The target was the ferric uptake regulation protein from Thiotrichales.

Target sequence: MEHRVWSESIASALLRKHGLRVTSPRVAISMTLLEQHCHYTAQQLHAKLVPLQPALSPNTVYLTLNQLAAVGVITRFKLSGNTIFDSNTTTHDHALCRECGRLEDLQSEALDTPTSPASIKEWVLEGGTRIWSGFCPTCNESENKTA

Starting minibinder sequence: DEELLDRAAELLRQGRITFAEAAMLYMAIENGEVDEELERVIKEGSKEKIREYLREHYYARRLQ

In silico complex, binder last:
């Protein structure tokens, strides 16, 4: 099955719909976002793509991800001083493993947005996420295995 | 059709379809591969029907 060529075609269509010029680096970035694992820093995504496109700059990755976030096709949030880009646009929480840094989506109750009375009424809120810290199953099992 | 593209983009912003599903819809619309069923499910905005349609017609590409 020629899923790579097909994936390039759908990534290109997404870029065109949102007004981004179709370039090889942008197609590669967008194709990575089609994968199941949806959380990247720009550095992580750049590292994943460098073997395929050695001249790709980290700034190109960061700018492309920000452009995608600005048009609403992905979201972004801060975690420990890093910007995380998330291709899941639904309202949801995250679980962060303190040991290995694994970040997973948690399904939250719909519309569990905190109400902010008068002190926020002049704001336009576009969303948010809660981050719960702990240990992923792998790291939790590793702590127990030596016992 | 730009109207269908805008509708699919709205569904993506609402979190009703995923990034990959939106990209597949954009390609289908741009390529003129929209039959009556696809147009109807996009306009209705049912994520389950959209996902099922894409699975049946575009199954080989990604989800897995």

All structures and effects on binding described here were computed, not measured.

The first mutant carried isoleucine in place of binder Tyr26 and glutamate in place of Arg62. Tyr26, in helix 2, had lain against target Ala13, Leu14, Lys17 and His18, hydrogen-bonding to the histidine, while Arg62 had grazed target Trp6. Following these edits, the complex was predicted to be less stable. No reliable pose emerged. Isoleucine lacks tyrosine's reach and hydroxyl, but either edit could have been responsible.

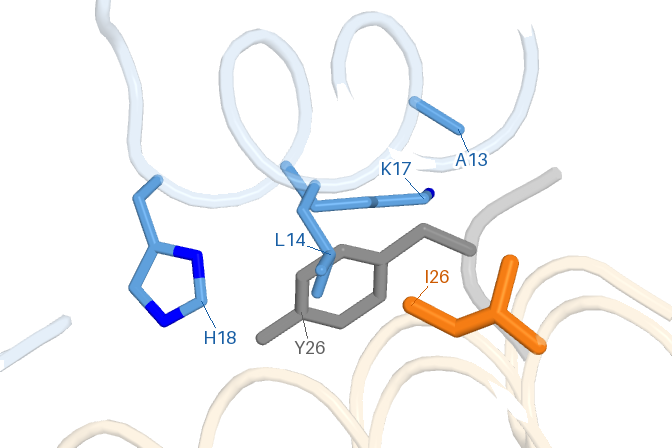
Isoleucine (orange) in place of binder Tyr26 (gray), with target Ala13, Leu14, Lys17 and His18 (blue). Here and below, any dashes link polar atoms that lie close in one sampled model; only those that persist from model to model count as bonds in the text.

The next mutant had asparagine in place of Phe19 and phenylalanine in place of Ala23, both in binder helix 2. Phe19 had occupied a hydrophobic patch of target Leu14, Leu33, Leu34, Val73 and Ile74, and Ala23 had met target Ile10 and Leu14. With these edits in place, the binder was expected to bind much worse than the running best. It could not be placed with confidence. A polar amide in the patch, a ring crowding alanine's space, or both may have been at fault.

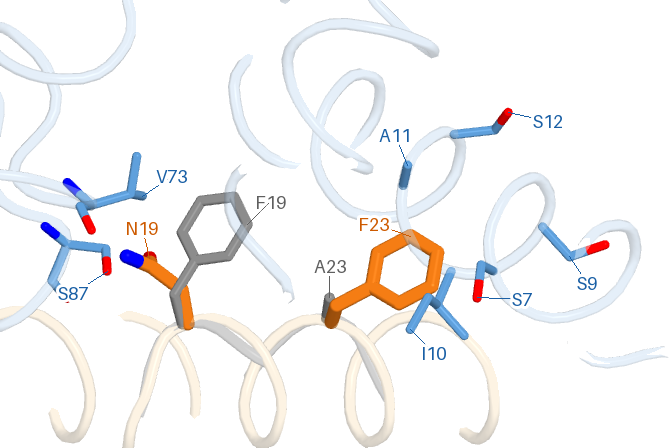
Asparagine and phenylalanine in place of Phe19 and Ala23, overlaid on the earlier pose, near target Ile10, Val73 and Ser87.

Tyrosine in place of binder Leu12 was then combined with isoleucine in place of Tyr26. Leu12, in helix 1, had touched target Val73 and made a backbone hydrogen bond with target Thr89, while Tyr26 had covered the helix bearing target His18. The pair severely impaired predicted binding. The pose was again uncertain, and the shared isoleucine suggested, without proving, a need for Tyr26.

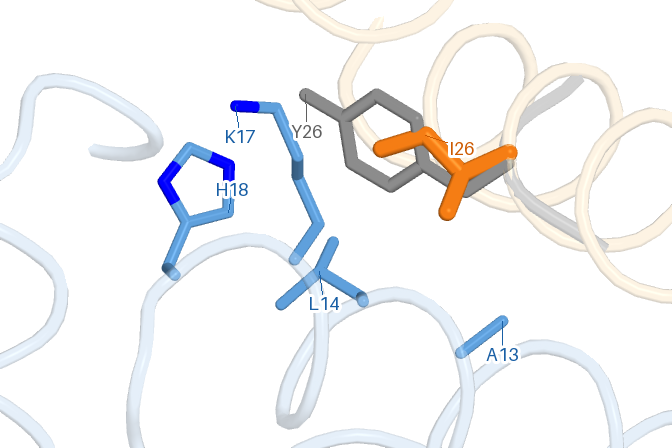
Isoleucine in place of Tyr26, overlaid on the earlier pose, with target Ala13, Leu14, Lys17 and His18.

Another mutant had tryptophan in place of binder Tyr26, the partner of target His18, and leucine in place of Gln64, which had made no steady contact. Its predicted affinity fell sharply. No dependable pose was found. If position 26 was the cause, aromatic character alone was insufficient, perhaps because the indole was too wide.

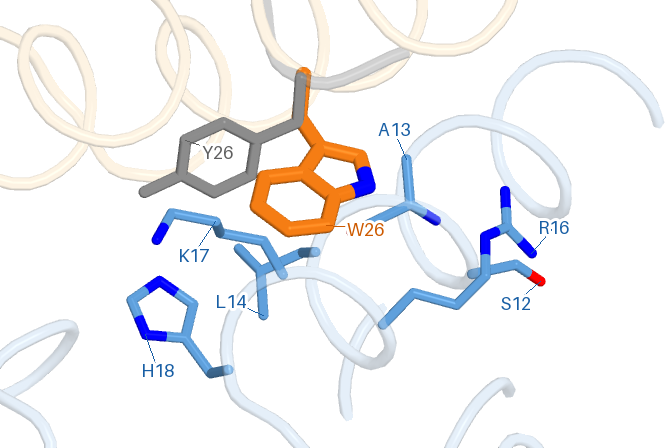
Tryptophan in place of Tyr26, overlaid on the earlier pose, near target Ala13, Leu14, Lys17 and His18.

Arginine in place of binder Ala9 was paired with serine in place of Ala20. Ala9 had brushed target Lys17 and His18, and Ala20 target Leu34. The change was computed to be strongly destabilizing for binding. With the pose unresolved, one possible reason was that a long cationic side chain fitted poorly beside the target's lysine.

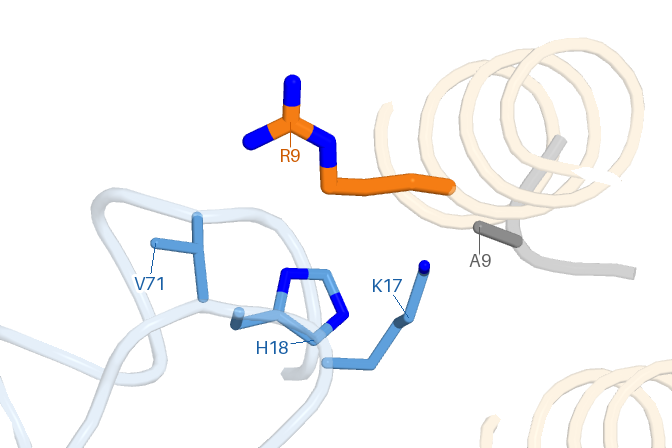
Arginine in place of Ala9, with target Lys17, His18 and Val71.

Arginine in place of binder Ala9, near target Lys17, was also tried with alanine in place of Arg62, at the edge of target Trp6. Following these edits, the modelled complex was far less stable. It too lacked a trustworthy pose. Arg9 was the common suspect in this mutant and the previous one, although it was never tested alone.

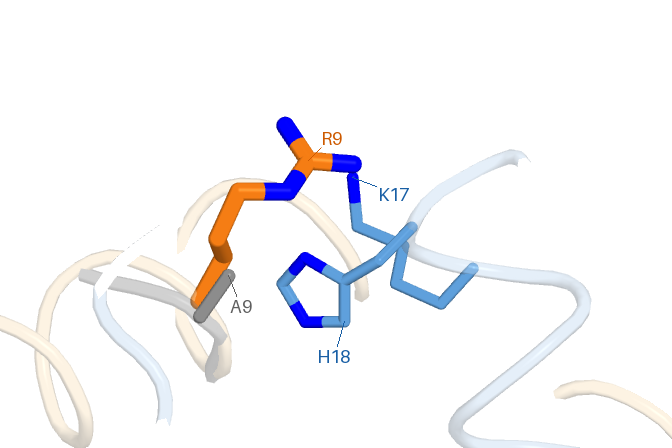
Arginine in place of Ala9, overlaid on the earlier pose, with target Lys17 and His18.

The next mutant put threonine in place of binder Tyr26 and tryptophan in place of Arg62, changing the neighbors of target His18 and Trp6, respectively. With these edits, the binder was predicted to bind much worse. No convincing arrangement emerged. Threonine retained a hydroxyl but was probably too short to cover the same surface, and the effect of Trp62 could not be separated.

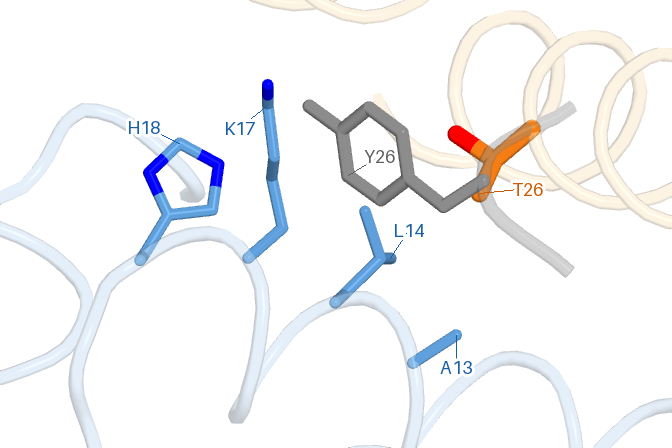
Threonine in place of Tyr26, with target Ala13, Leu14, Lys17 and His18.

Leucine in place of binder Phe19 was combined with alanine in place of Met27. Phe19 had sat in the hydrophobic patch around target Leu14, and Met27, further along helix 2, had touched target Trp6, Ser9 and Ile10. The pair greatly improved predicted binding, and this mutant became the running best. Leu19 kept target Leu14, Leu33, Leu34 and Val73 but lost Ile74, Ala27 met only target Ile10, and binder Ala23 left target Leu14. These losses did not explain the gain. Smaller nonpolar side chains may have let the helix settle more comfortably, though neither edit could be credited alone.

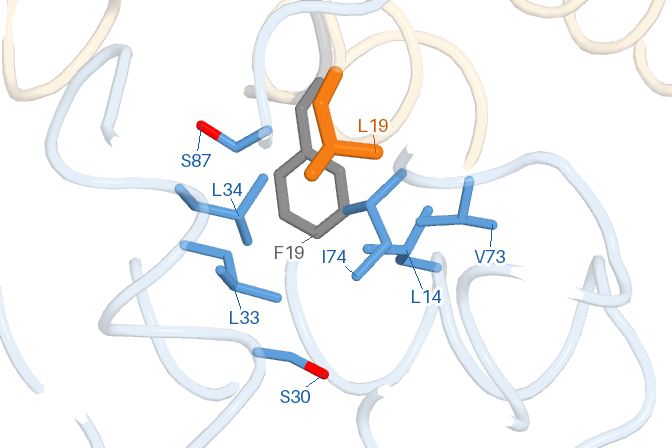
Leucine in place of Phe19, with target residues including Leu14, Leu33, Leu34, Val73 and Ile74.

On that background, histidine was put in place of binder Arg61, a helix 4 residue that had rested on target His3. Predicted affinity was essentially maintained, and the edit was not kept. His61 made no steady contact, suggesting that the arginine's had contributed little.

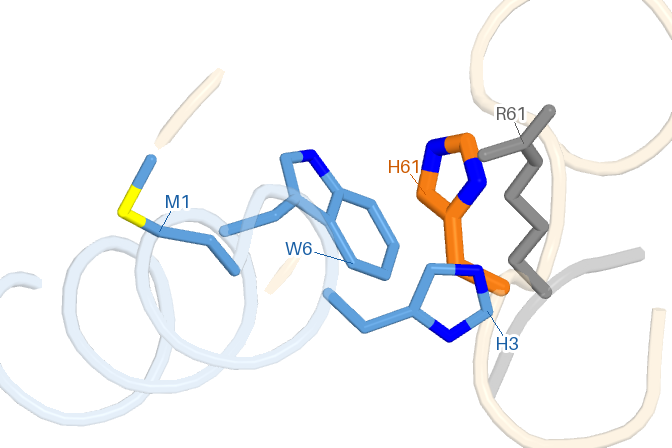
Histidine in place of Arg61, with target Met1, His3 and Trp6.

Proline was tried in place of binder Ala23, which in the running best lay against target Ile10 and Leu34. The edit was computed to be strongly destabilizing for binding. The pose became unreliable. Proline cannot donate a backbone hydrogen bond and probably distorted helix 2 in the middle of the interface.

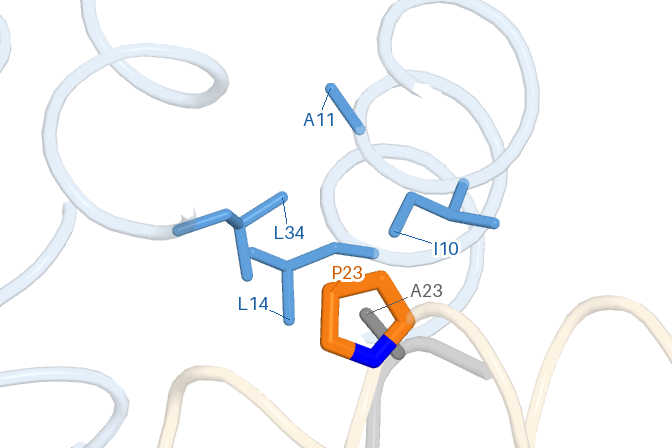
Proline in place of Ala23, overlaid on the earlier pose, with target Ile10, Ala11, Leu14 and Leu34.

The next mutant had valine in place of binder Leu5, which had leaned on target Lys17 from helix 1. Following the edit, the predicted complex was less stable. Val5 still reached the lysine, so no lost contact accounted for this. Branching at the beta carbon may have suited the helix, or the lysine's aliphatic stem, less well.

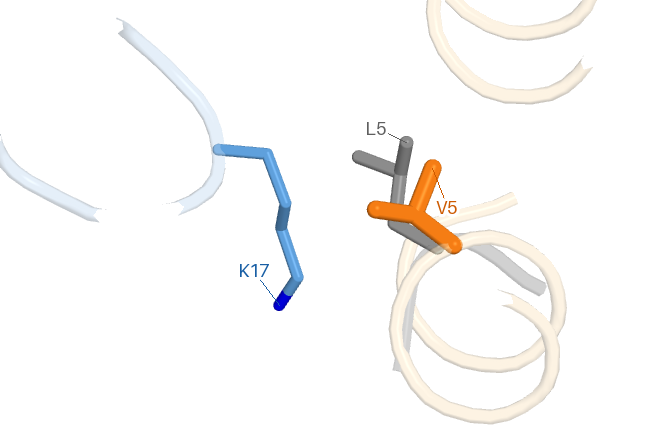
Valine in place of Leu5, with target Lys17.

Asparagine was put in place of binder Leu12, which had contacted target Val73 and Thr89. With it, the binder was expected to bind about as well, and the running best stood. Asn12 only skimmed Thr89, and binder Tyr26 lost both its packing and its hydrogen bond with target His18. Neither those contacts nor leucine's appeared essential.

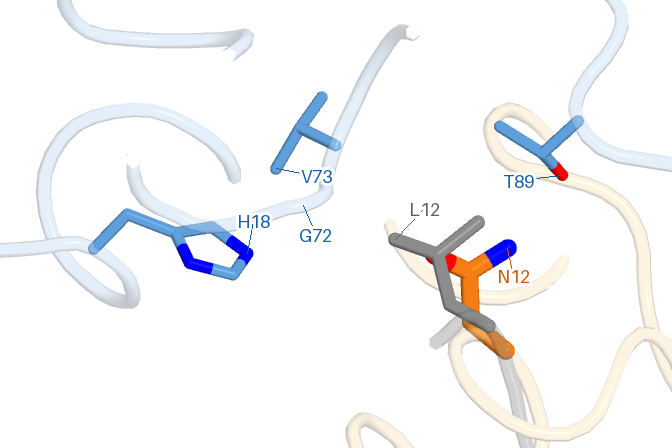
Asparagine in place of Leu12, with target His18, Gly72, Val73 and Thr89.

Tyrosine was then put in place of binder Arg62, which had lain on target Trp6. The edit improved predicted binding and was carried forward. Tyr62 packed against target Trp6 and Ile10, and its backbone hydrogen-bonded to that of target Ser7. The ring probably covered this nonpolar surface better than a flexible, charged side chain had.

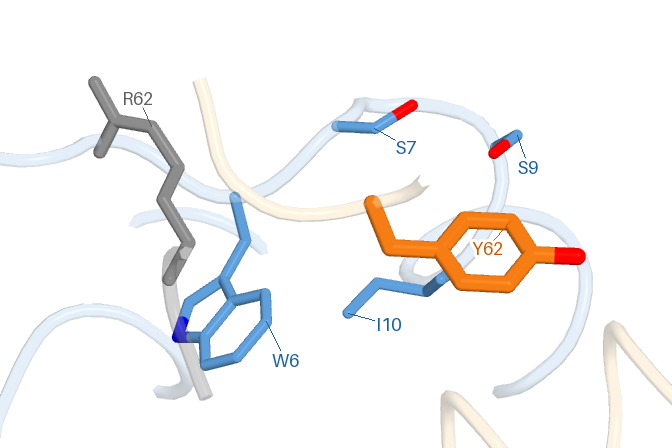
Tyrosine in place of Arg62, the old binder overlaid on the new pose, with target Trp6, Ser7, Ser9 and Ile10.

Asparagine followed in place of binder Ala27, the neighbor of target Ile10. Predicted affinity was little changed, and alanine was retained. Asn27 kept that contact and hydrogen-bonded to target Ser9. Binder Ile17 and Leu19 gained backbone hydrogen bonds with target Thr89, while Leu19 lost target Leu33. The new bonds may merely have repaid the cost of displacing water.

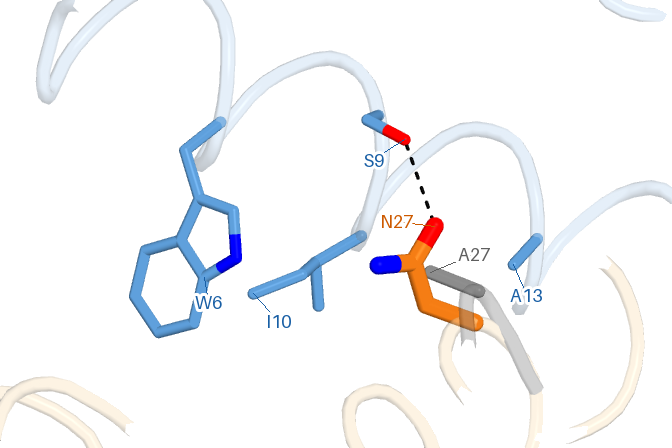
Asparagine in place of Ala27, with target Trp6, Ser9, Ile10 and Ala13.

Isoleucine in place of binder Leu5 was combined with asparagine in place of Leu12. Leu5 had touched target Lys17, while Leu12 had touched target Val73 and made a backbone hydrogen bond with target Thr89. The change was computed to be destabilizing for binding. Ile5 still met Lys17, Asn12 scarcely reached Thr89, and binder Leu19 and Tyr26 lost target Leu33 and His18, respectively. Because Asn12 alone had been neutral on an earlier background, suspicion fell on Ile5, which is beta-branched like valine.

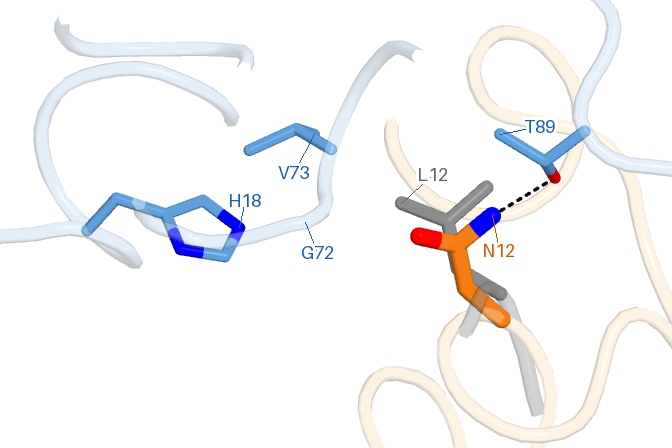
Asparagine in place of Leu12, with target His18, Gly72, Val73 and Thr89.

Another mutant carried leucine in place of binder Ala20 and isoleucine in place of Met24. Both old residues had contacted target Trp6, and Met24 also target Ile10. Following these edits, the modelled complex was more stable, and it became the running best. The new side chains kept the same partners, while binder Ile17 gained a backbone hydrogen bond with target Thr89 and binder Gln64 came to rest on target Val5. Together, the branched side chains may have enclosed the tryptophan more snugly.

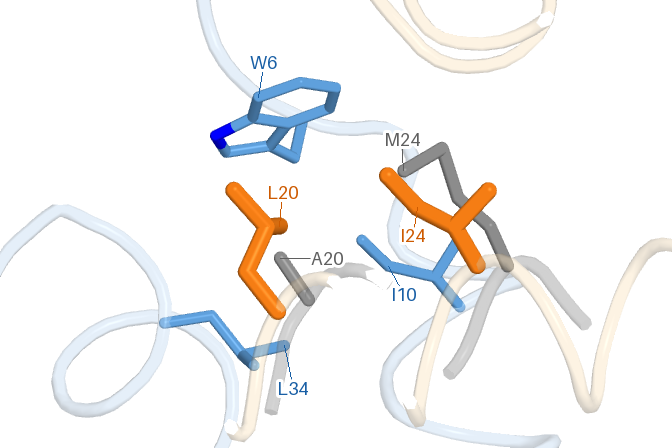
Leucine and isoleucine in place of Ala20 and Met24, with target Trp6, Ile10 and Leu34.

Glutamine was tried in place of binder Leu12, which now packed against target Thr89. The binder was predicted to bind about the same, and leucine was kept. Gln12 hydrogen-bonded to the backbone of target Val73 and made a backbone hydrogen bond with Thr89, and binder Arg13 reached target Gly72. Binder Ile17 lost its bond to Thr89, however, and Tyr26 lost target His18, so gains and losses may have cancelled.

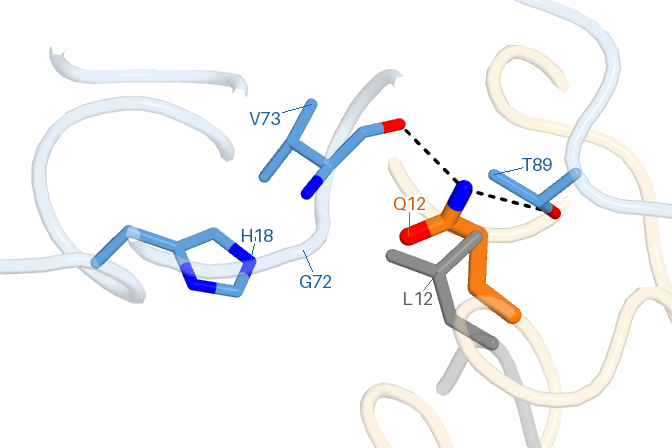
Glutamine in place of Leu12, with target His18, Gly72, Val73 and Thr89.

The best design overall carried Leu19, Leu20, Ile24, Ala27 and Tyr62. Its interface was modelled with confidence, and its predicted binding was far better than that of the starting design.

Final sequence: DEELLDRAAELLRQGRITLLEAAILYAAIENGEVDEELERVIKEGSKEKIREYLREHYYARYLQ

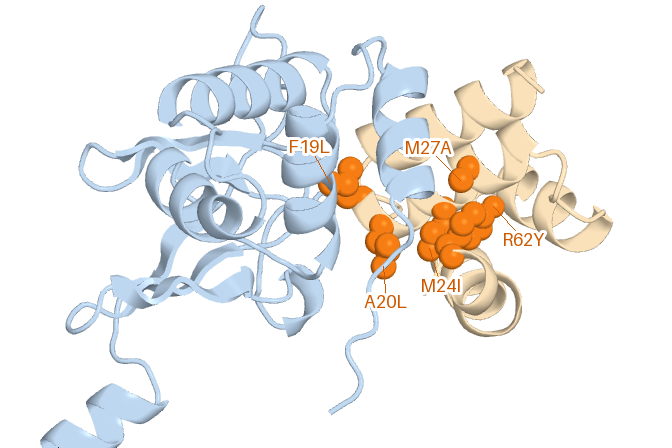
The final complex, with the target pale blue, the binder pale orange and the side chains that differ from the start as orange spheres.

The predictions favored a largely nonpolar face on binder helix 2: leucine at 19 against target Leu14, Leu34 and Val73, aliphatic residues at 20 and 24 around target Trp6, and small residues at 23 and 27 against target Ile10. Tyrosine at binder position 62 extended this cover, with the C-terminal backbone bonding to target Val5 and Ser7. Along the target helix from Ala13 to His18, the favored design kept Tyr26 and Leu5, with salt bridges from binder Asp6 to target Lys17 and binder Glu30 to target Arg16, although these bridges were never varied. Binder positions 12 and 27 tolerated amides, and 61 histidine, without predicted gain.

The predictions disfavored proline at binder position 23 and beta-branching at 5. On the weaker evidence of paired edits, they also argued against replacing Tyr26, placing arginine at 9, or combining a polar residue at 19 with a bulky one at 23.